# Tuning a minibinder against Vibrio TusB

The target is the sulfur relay protein TusB from Vibrio: MLHIIKTIDAIEDSLLFSHLDDQFILVEDAVYGLISQKVLNGPIKDHLDHCYALAQDVQARGLDVQSIFKSQLVDFDAFVGLTEMHIQTMTWE

The starting binder is a 63-residue helical miniprotein: MSEKEAEKIIREFLKIIKNHLKRRLPPGEIEELIEKIRQMFQRKGIPEEIFERFLEEIAKLQQ

Modelled complex:
Amino acid sequence: MLHIIKTIDAIEDSLLFSHLDDQFILVEDAVYGLISQKVLNGPIKDHLDHCYALAQDVQARGLDVQSIFKSQLVDFDAFVGLTEMHIQTMTWE
Amino acid sequence: MSEKEAEKIIREFLKIIKNHLKRRLPPGEIEELIEKIRQMFQRKGIPEEIFERFLEEIAKLQQ
Repeated sequence: MLHIIKTIDAIEDSLLFSHLDDQFILVEDAVYGLISQKVLNGPIKDHLDHCYALAQDVQARGLDVQSIFKSQLVDFDAFVGLTEMHIQTMTWE
Repeated sequence: MSEKEAEKIIREFLKIIKNHLKRRLPPGEIEELIEKIRQMFQRKGIPEEIFERFLEEIAKLQQ
């Protein structure tokens, strides 16, 4: 399952219902989590290697993400590819 | 809450149930998952009637 996370408050909820094979993408205001030490030190810390972010949402907000996350920024075409890799997608708001 | 919002919530959380039903999991695990969903609905202020409708949809999946 791919989890599409639209808010910071929804990050923990998506992790609570996830399985080992699940992937995550931060979109909209959820991308602010990538510059929040509270979020990065929380439950997401063990999932960062399979957590993506929509590049346009990061760019639109002028966020300076750490270099380790730069390879996990995806454009819209890569986002579509992620949705096609999974039987189901779920949106969290 | 609008009816459109309620239908979206039920449809989205049924995906979690369907994903679990496809996995060969212990019999009690689905019940624990449903309880976690109930507690989250309460925390987010989602009316109890929406959770009751969600349970009805789960029952339809198991027919």

The site on TusB combines a helix carrying Asp13, Leu16 and Phe17, a loop from Ser18 to Asp22, the N-terminal Met1, and the C-terminal stretch from Ile87 to Glu93. The binder's first helix lays Phe13 and Ile16 against target Met90 and Trp92. Its second helix surrounds target Phe17 and offers Arg43 and Lys44 to target Asp13.

All structures and binding outcomes here are computed predictions, not measurements. Each variant is built on the best design so far, called the reference, and compared with it.

## 1. E12A+K18H

In the binder's first helix, Glu12 grazes target Thr89, Met90 and Thr91, while Lys18 brushes target Gln88. The variant is predicted to bind less avidly than the reference. Ala12 only skims Met90, His18 stays marginal, and binder Ile16 loses target Trp92. That lost hydrophobic contact may be the cost, though either edit could cause it.

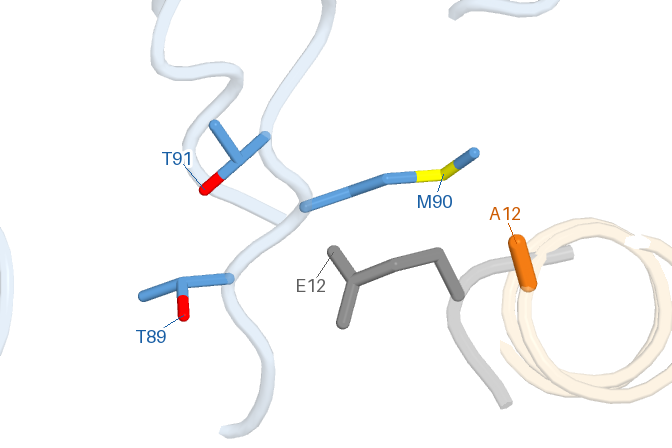
E12A beside target Thr89, Met90 and Thr91, with the old side chain gray, the new one orange and target residues blue. Throughout, dashed lines are the polar contacts of just the one model drawn; a bond that most other predictions lack is treated as absent in the text.

## 2. K15E+N19Y

Further along that helix, Lys15 rests on target Gln88 and hydrogen-bonds to the Thr89 backbone, and Asn19 sits against target Met1. These edits are thought to leave the binder less able to bind. Tyr19 adds contacts with target His19, Asp22 and Gln88, including a hydrogen bond to Asp22, but Glu15 hardly reaches Gln88 and loses the backbone bond. Glutamate cannot donate a hydrogen bond as lysine does, which may contribute.

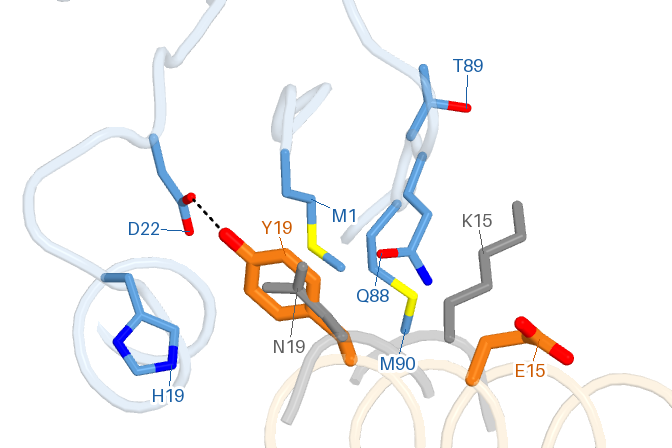
N19Y and K15E near target Met1, His19, Asp22, Gln88 and Thr89.

## 3. N19L+K44E

Asn19 contacts target Met1, and Lys44, in the second helix, forms a salt bridge with target Asp13. The variant performs far worse than the reference in the prediction. No reliable bound structure emerges. Placing a negative charge beside Asp13 is a plausible cause, but Leu19 may share the blame.

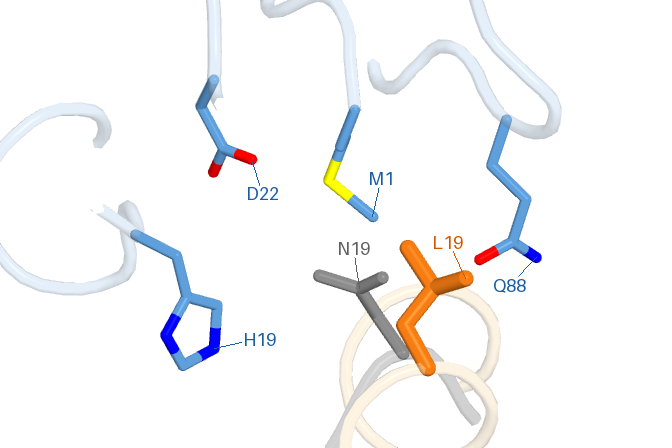
N19L laid onto the reference pose, near target Met1, His19, Asp22 and Gln88.

## 4. M40H+K44E

Met40 lies against target Asp13 and Phe17, one turn from the Lys44 salt bridge. The predicted interaction suffers badly, and the binder cannot be placed with confidence. Charge repulsion is again possible, and histidine is probably a poorer partner for Phe17 than flexible, greasy methionine.

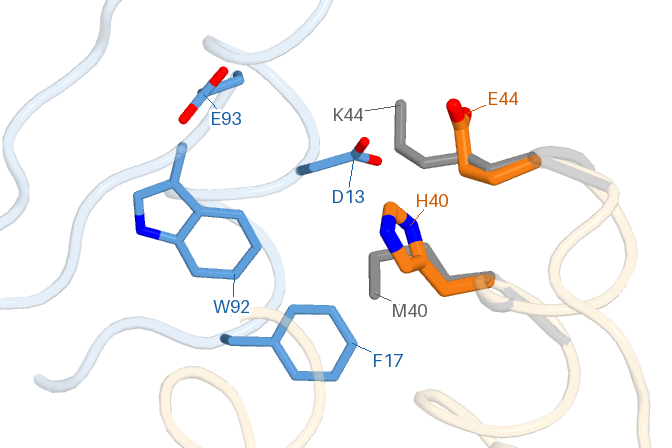
M40H and K44E laid onto the reference pose, near target Asp13, Phe17, Trp92 and Glu93.

## 5. I37R+K44M

Ile37, also in the second helix, touches target Phe17, while Lys44 pairs with target Asp13. With these edits, much of the predicted affinity is lost and the binding mode is uncertain. Met44 cannot form a salt bridge, and Arg37 puts a bulky charge beside an aromatic patch. Either could be responsible.

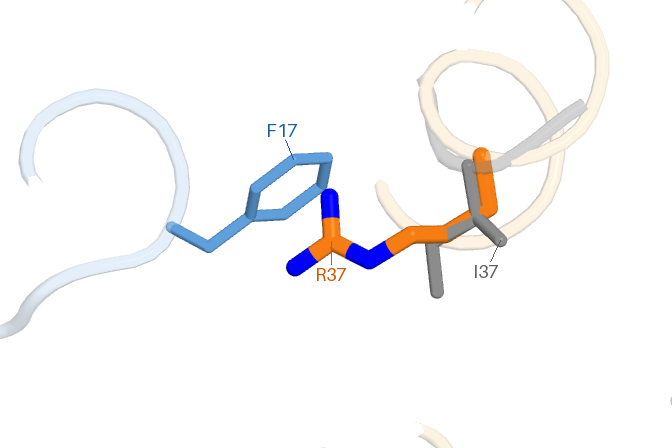
I37R laid onto the reference pose, beside target Phe17.

## 6. R43Y+K44R

Arg43 and Lys44 both form salt bridges with target Asp13. The variant's computed affinity decreases sharply, with no dependable pose. Position 44 stays positive here, so one cation is apparently not enough in this combination. Arg43 may be needed, or arginine may fit poorly at 44.

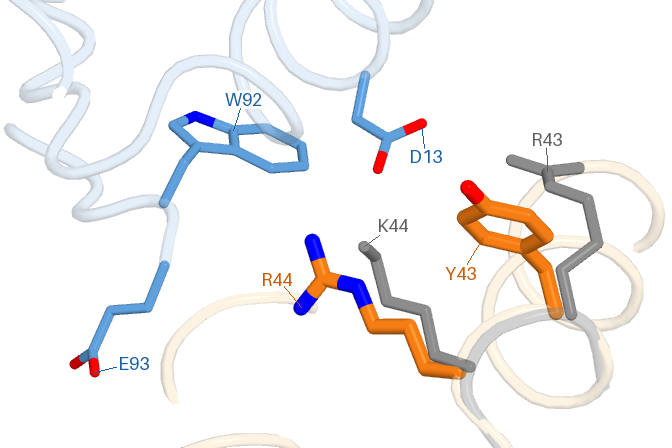
K44R and R43Y laid onto the reference pose, near target Asp13, Trp92 and Glu93.

## 7. E12N+N19Y

Glu12 skims target Thr89 through Thr91, and Asn19 meets target Met1. The variant is expected to bind less avidly than the reference. Asn12 settles on Met90 and Tyr19 again hydrogen-bonds to target Asp22, but binder Lys15 loses its packing on target Gln88. Both Tyr19 variants weaken that contact, so the large ring may crowd its neighbour.

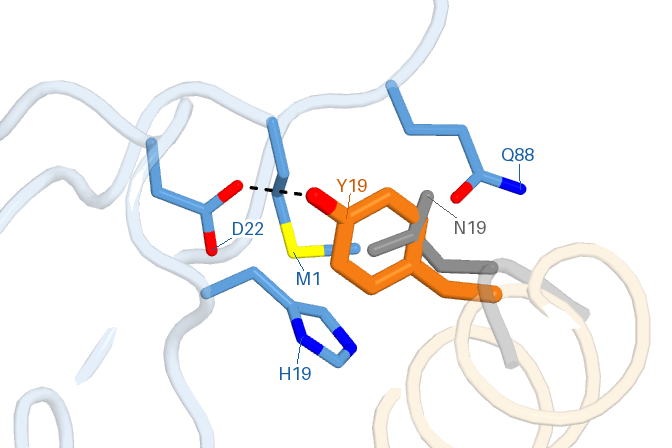
N19Y among target Met1, His19, Asp22 and Gln88.

## 8. E12D+I37T

These edits shorten Glu12, at the edge of the target's C-terminal strand, and Ile37, on target Phe17. The binder is predicted to be better able to bind, and this variant becomes the reference.

Asp12 now rests on target Met90. Thr37 only grazes Phe17 and binder Leu33 leaves it, but binder Phe13 gains contact with that ring. Binder Lys36 also reaches target Leu16, packing against it and hydrogen-bonding to its backbone. The smaller side chains may let the helices seat better, although neither edit is tested alone.

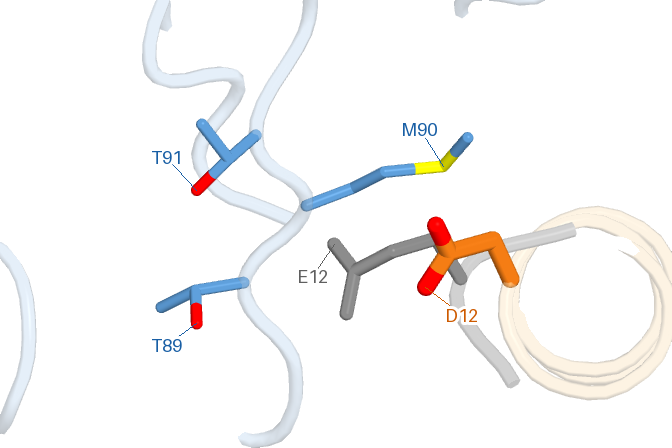
E12D beside target Thr89, Met90 and Thr91.

## 9. K15Q+R23K

Lys15 engages target Gln88 and the Thr89 backbone. Arg23, in the loop after the first helix, lies against target His19 and Asp21 and forms a salt bridge with the latter. The variant is modelled as on par with the reference and is not kept. Gln15 preserves both contacts and adds a backbone hydrogen bond to Gln88, while Lys23 retains the salt bridge. Position 15 seems to need a hydrogen-bond donor more than a charge.

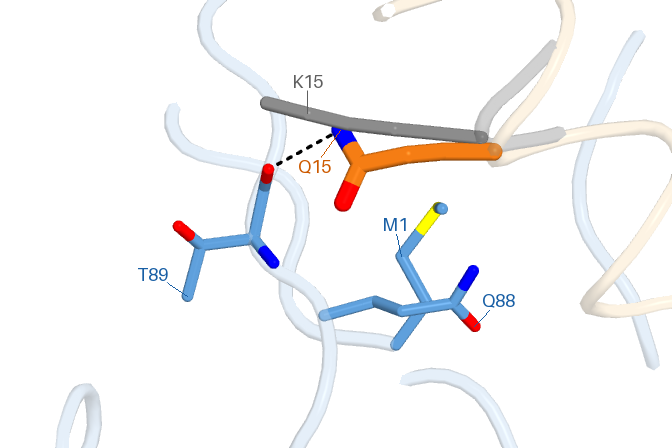
K15Q near target Met1, Gln88 and Thr89.

## 10. D12H+R23M

Asp12 sits on target Met90, and Arg23 pairs with target Asp21. The predicted interaction is essentially unaffected, so the reference stands. His12 covers target Met90 and Trp92, while Met23 trades the salt bridge for contact with target Ile87. Binder Asn19 and His20 lose hydrogen bonds, and Lys15 replaces Phe13 on Met90. New packing may offset the lost polar contacts.

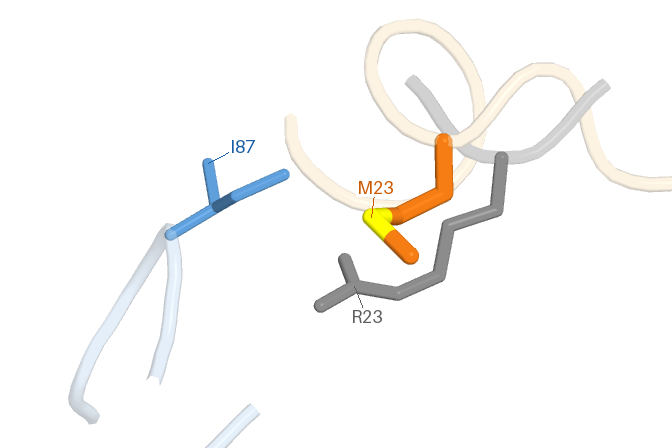
R23M beside target Ile87, with the old binder laid onto the new pose.

## 11. K22A+T37S

Lys22, at the end of the first helix, only brushes target Ile87, as Thr37 does target Phe17. Predicted affinity is neither gained nor lost, and the edits are dropped. Ala22 makes no lasting contact, Ser37 still grazes Phe17, and binder Phe13 slips off target Trp92. Both edited positions appear to tolerate a smaller side chain.

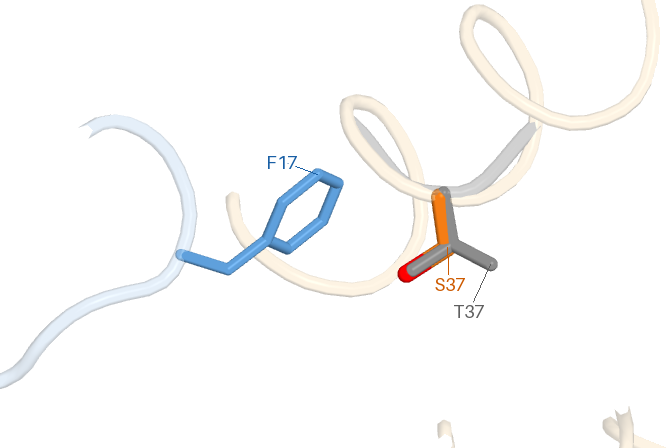
T37S beside target Phe17.

## 12. F13W+E29L

Phe13 nestles among target Phe17, Met90 and Trp92, whereas Glu29, in the second helix, has no stable target contact. The variant's computed affinity decreases greatly. Trp13 keeps the same partners and Leu29 stays off the interface, but binder Asp12 loses Met90 and Lys36 loses its hydrogen bond to target Leu16. The larger ring may wedge the surfaces apart, though Leu29 could affect the fold.

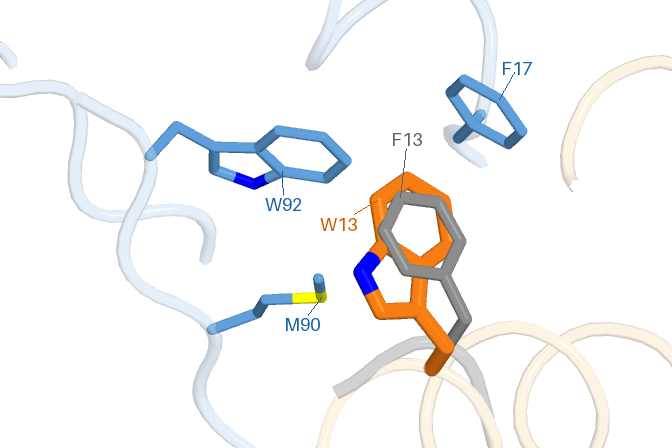
F13W among target Phe17, Met90 and Trp92.

## 13. M40L+Q62L

In the reference, Met40 touches target Phe17 and Trp92, and Gln62, in the third helix, makes no sustained target contact. The variant is predicted to bind more avidly and becomes the new reference. Leu40 contacts only Phe17, and Leu62 remains off the interface, so the contacts do not explain the gain. Leucine's lower flexibility at 40 might help, as might an indirect effect from 62.

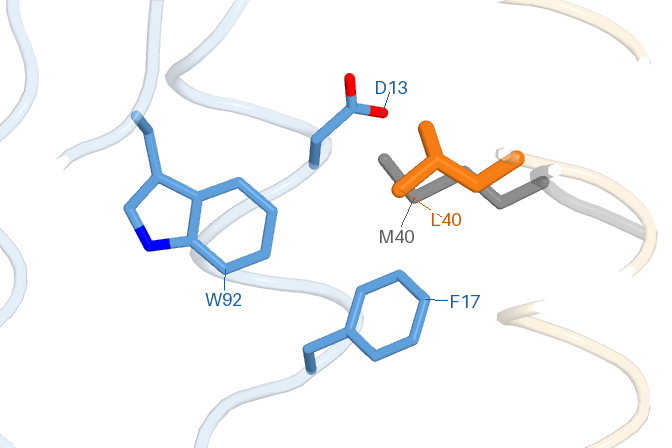
M40L near target Asp13, Phe17 and Trp92.

## 14. R23K+P26S

Both edits fall in the binder's first loop, where Arg23 engages target His19 and Asp21 and Pro26 has no regular target contact. They are thought to leave the binder much less able to bind. Lys23 keeps His19 but loses the salt bridge, and Ser26 gains nothing. Since R23K was tolerated in variant 9, suspicion falls on losing proline's rigidity, although the background also differs.

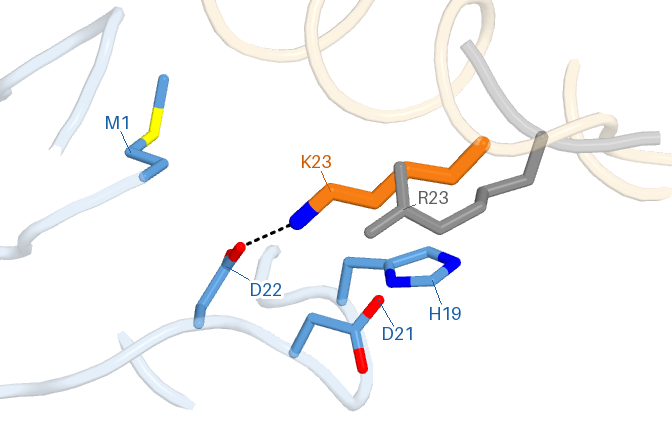
R23K near target Met1, His19, Asp21 and Asp22.

## 15. R43V+K44F

Arg43 still forms its salt bridge with target Asp13, but Lys44 now only grazes target Asp13 and Glu93. The variant is modelled as performing far worse than the reference, without a trustworthy pose. Two hydrophobic residues facing acidic groups are probably a poor match.

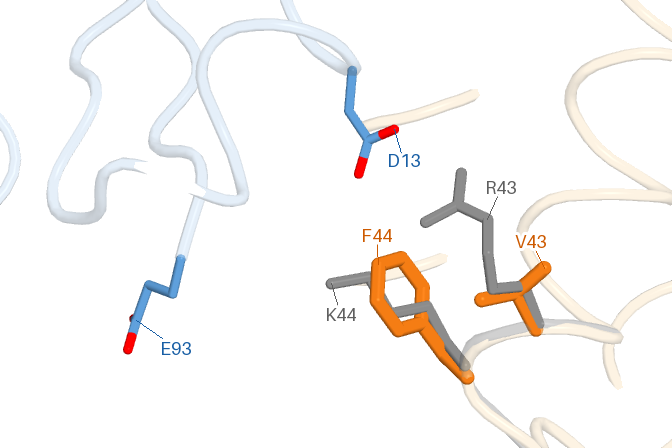
K44F and R43V laid onto the reference pose, near target Asp13 and Glu93.

## 16. F13I+K36Y

Phe13 sits in the target's Phe17, Met90 and Trp92 cluster. Lys36 lies along target Leu16 and Phe17 and bonds to the Leu16 backbone. The predicted interaction suffers heavily, and the binder adopts a different pose. Ile13 meets target Tyr32, while Tyr36 meets target Ile35, Leu63 and the Asp64 backbone. Changing both anchors probably leaves too little to hold the original site.

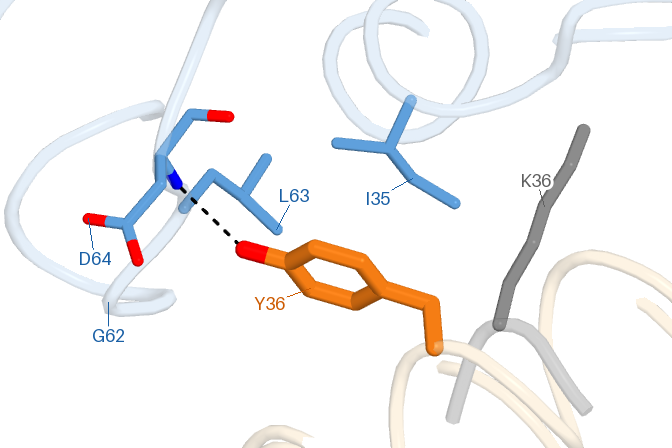
K36Y near target Ile35, Gly62, Leu63 and Asp64, with the old binder laid onto the new pose.

## 17. N19D+K36R

Asn19 touches target Met1 and hydrogen-bonds to target Asp22, while Lys36 holds target Leu16 and Phe17. With these edits, predicted affinity is lost. Asp19 puts a negative charge close to Asp22, and Arg36 keeps the backbone bond but no longer packs against Leu16. Binder His20 also loses its bond to the Phe17 backbone. The repulsion may outweigh gains elsewhere, including a salt bridge from binder Arg23 to Asp22.

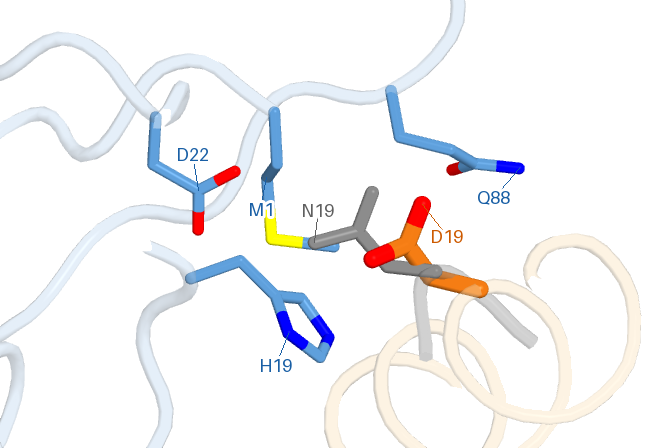
N19D among target Met1, His19, Asp22 and Gln88.

## 18. T37M+L40A

Thr37 skims target Phe17, and Leu40 rests against it. The variant's expected affinity decreases. Met37, Ala40 and binder Leu33 all contact Phe17, but binder Phe13 loses target Met90 and Trp92, and Lys36 loses its backbone bond. This partly reverses the rearrangement in variant 8, suggesting that bulk at 37 hinders seating, though the smaller Ala40 could also matter.

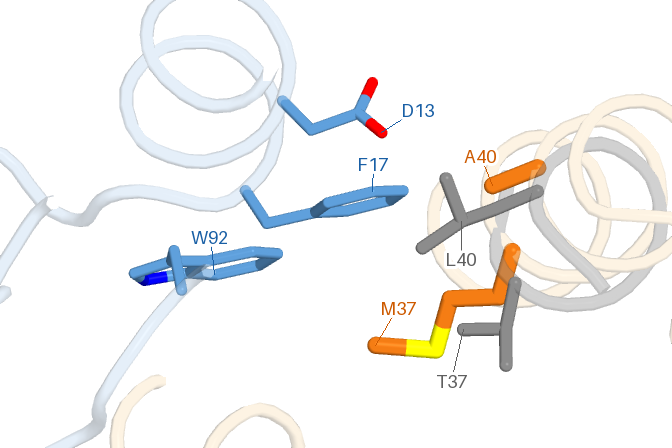
L40A and T37M near target Asp13, Phe17 and Trp92.

## 19. H20V+R23H

His20, in the first helix, hydrogen-bonds to the target's Phe17 backbone and leans on target His19, while Arg23 pairs with target Asp21. The variant is predicted to bind far less avidly than the reference. Val20 has no lasting contact, and His23 scarcely reaches Asp21. Variant 10 tolerated losing both polar bonds but gained packing, whereas nothing appears to compensate here.

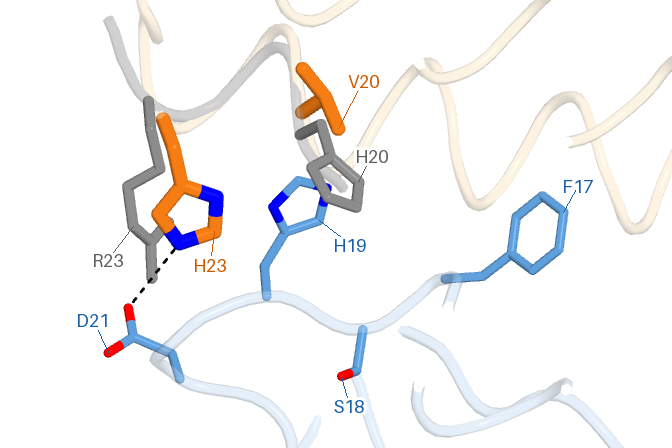
R23H and H20V near target Phe17, Ser18, His19 and Asp21.

## What TusB wants from a binder

The best design is variant 13, carrying E12D+I37T+M40L+Q62L. It is predicted to bind far better than the start, with a confidently modelled interface.

Its sequence is: MSEKEAEKIIRDFLKIIKNHLKRRLPPGEIEELIEKTRQLFQRKGIPEEIFERFLEEIAKLLQ

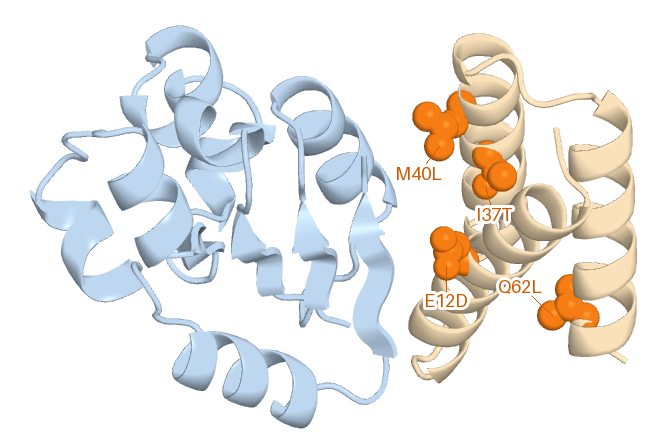
The final complex, with the target pale blue, the binder pale orange and side chains that differ from the start as orange spheres.

Because the edits came in pairs, single-position preferences are inferences. The predictions favor a hydrophobic centre, with binder Phe13 and Ile16 against target Phe17, Met90 and Trp92, and Leu40 on Phe17. They also favor a small residue at 37, such as threonine or serine, and aspartate or histidine at 12 against Met90.

Around that centre, they favor hydrogen-bond donors on the binder: lysine or glutamine at 15 for the target's Thr89 backbone, Asn19 for Asp22, His20 for the Phe17 backbone and Lys36 for the Leu16 backbone. Binder Arg43 pairs with target Asp13 and Arg23 with target Asp21, although position 23 can sometimes be exchanged. Lys44 is worth keeping despite its light final contact, since every variant replacing it loses a reliable pose.

The predictions argue against acidic residues facing target Asp13 or Asp22, resizing binder Phe13, bulk at 19 or 37, and probably removing Pro26. Extra contacts seem to help only when the existing anchors stay seated or are compensated for.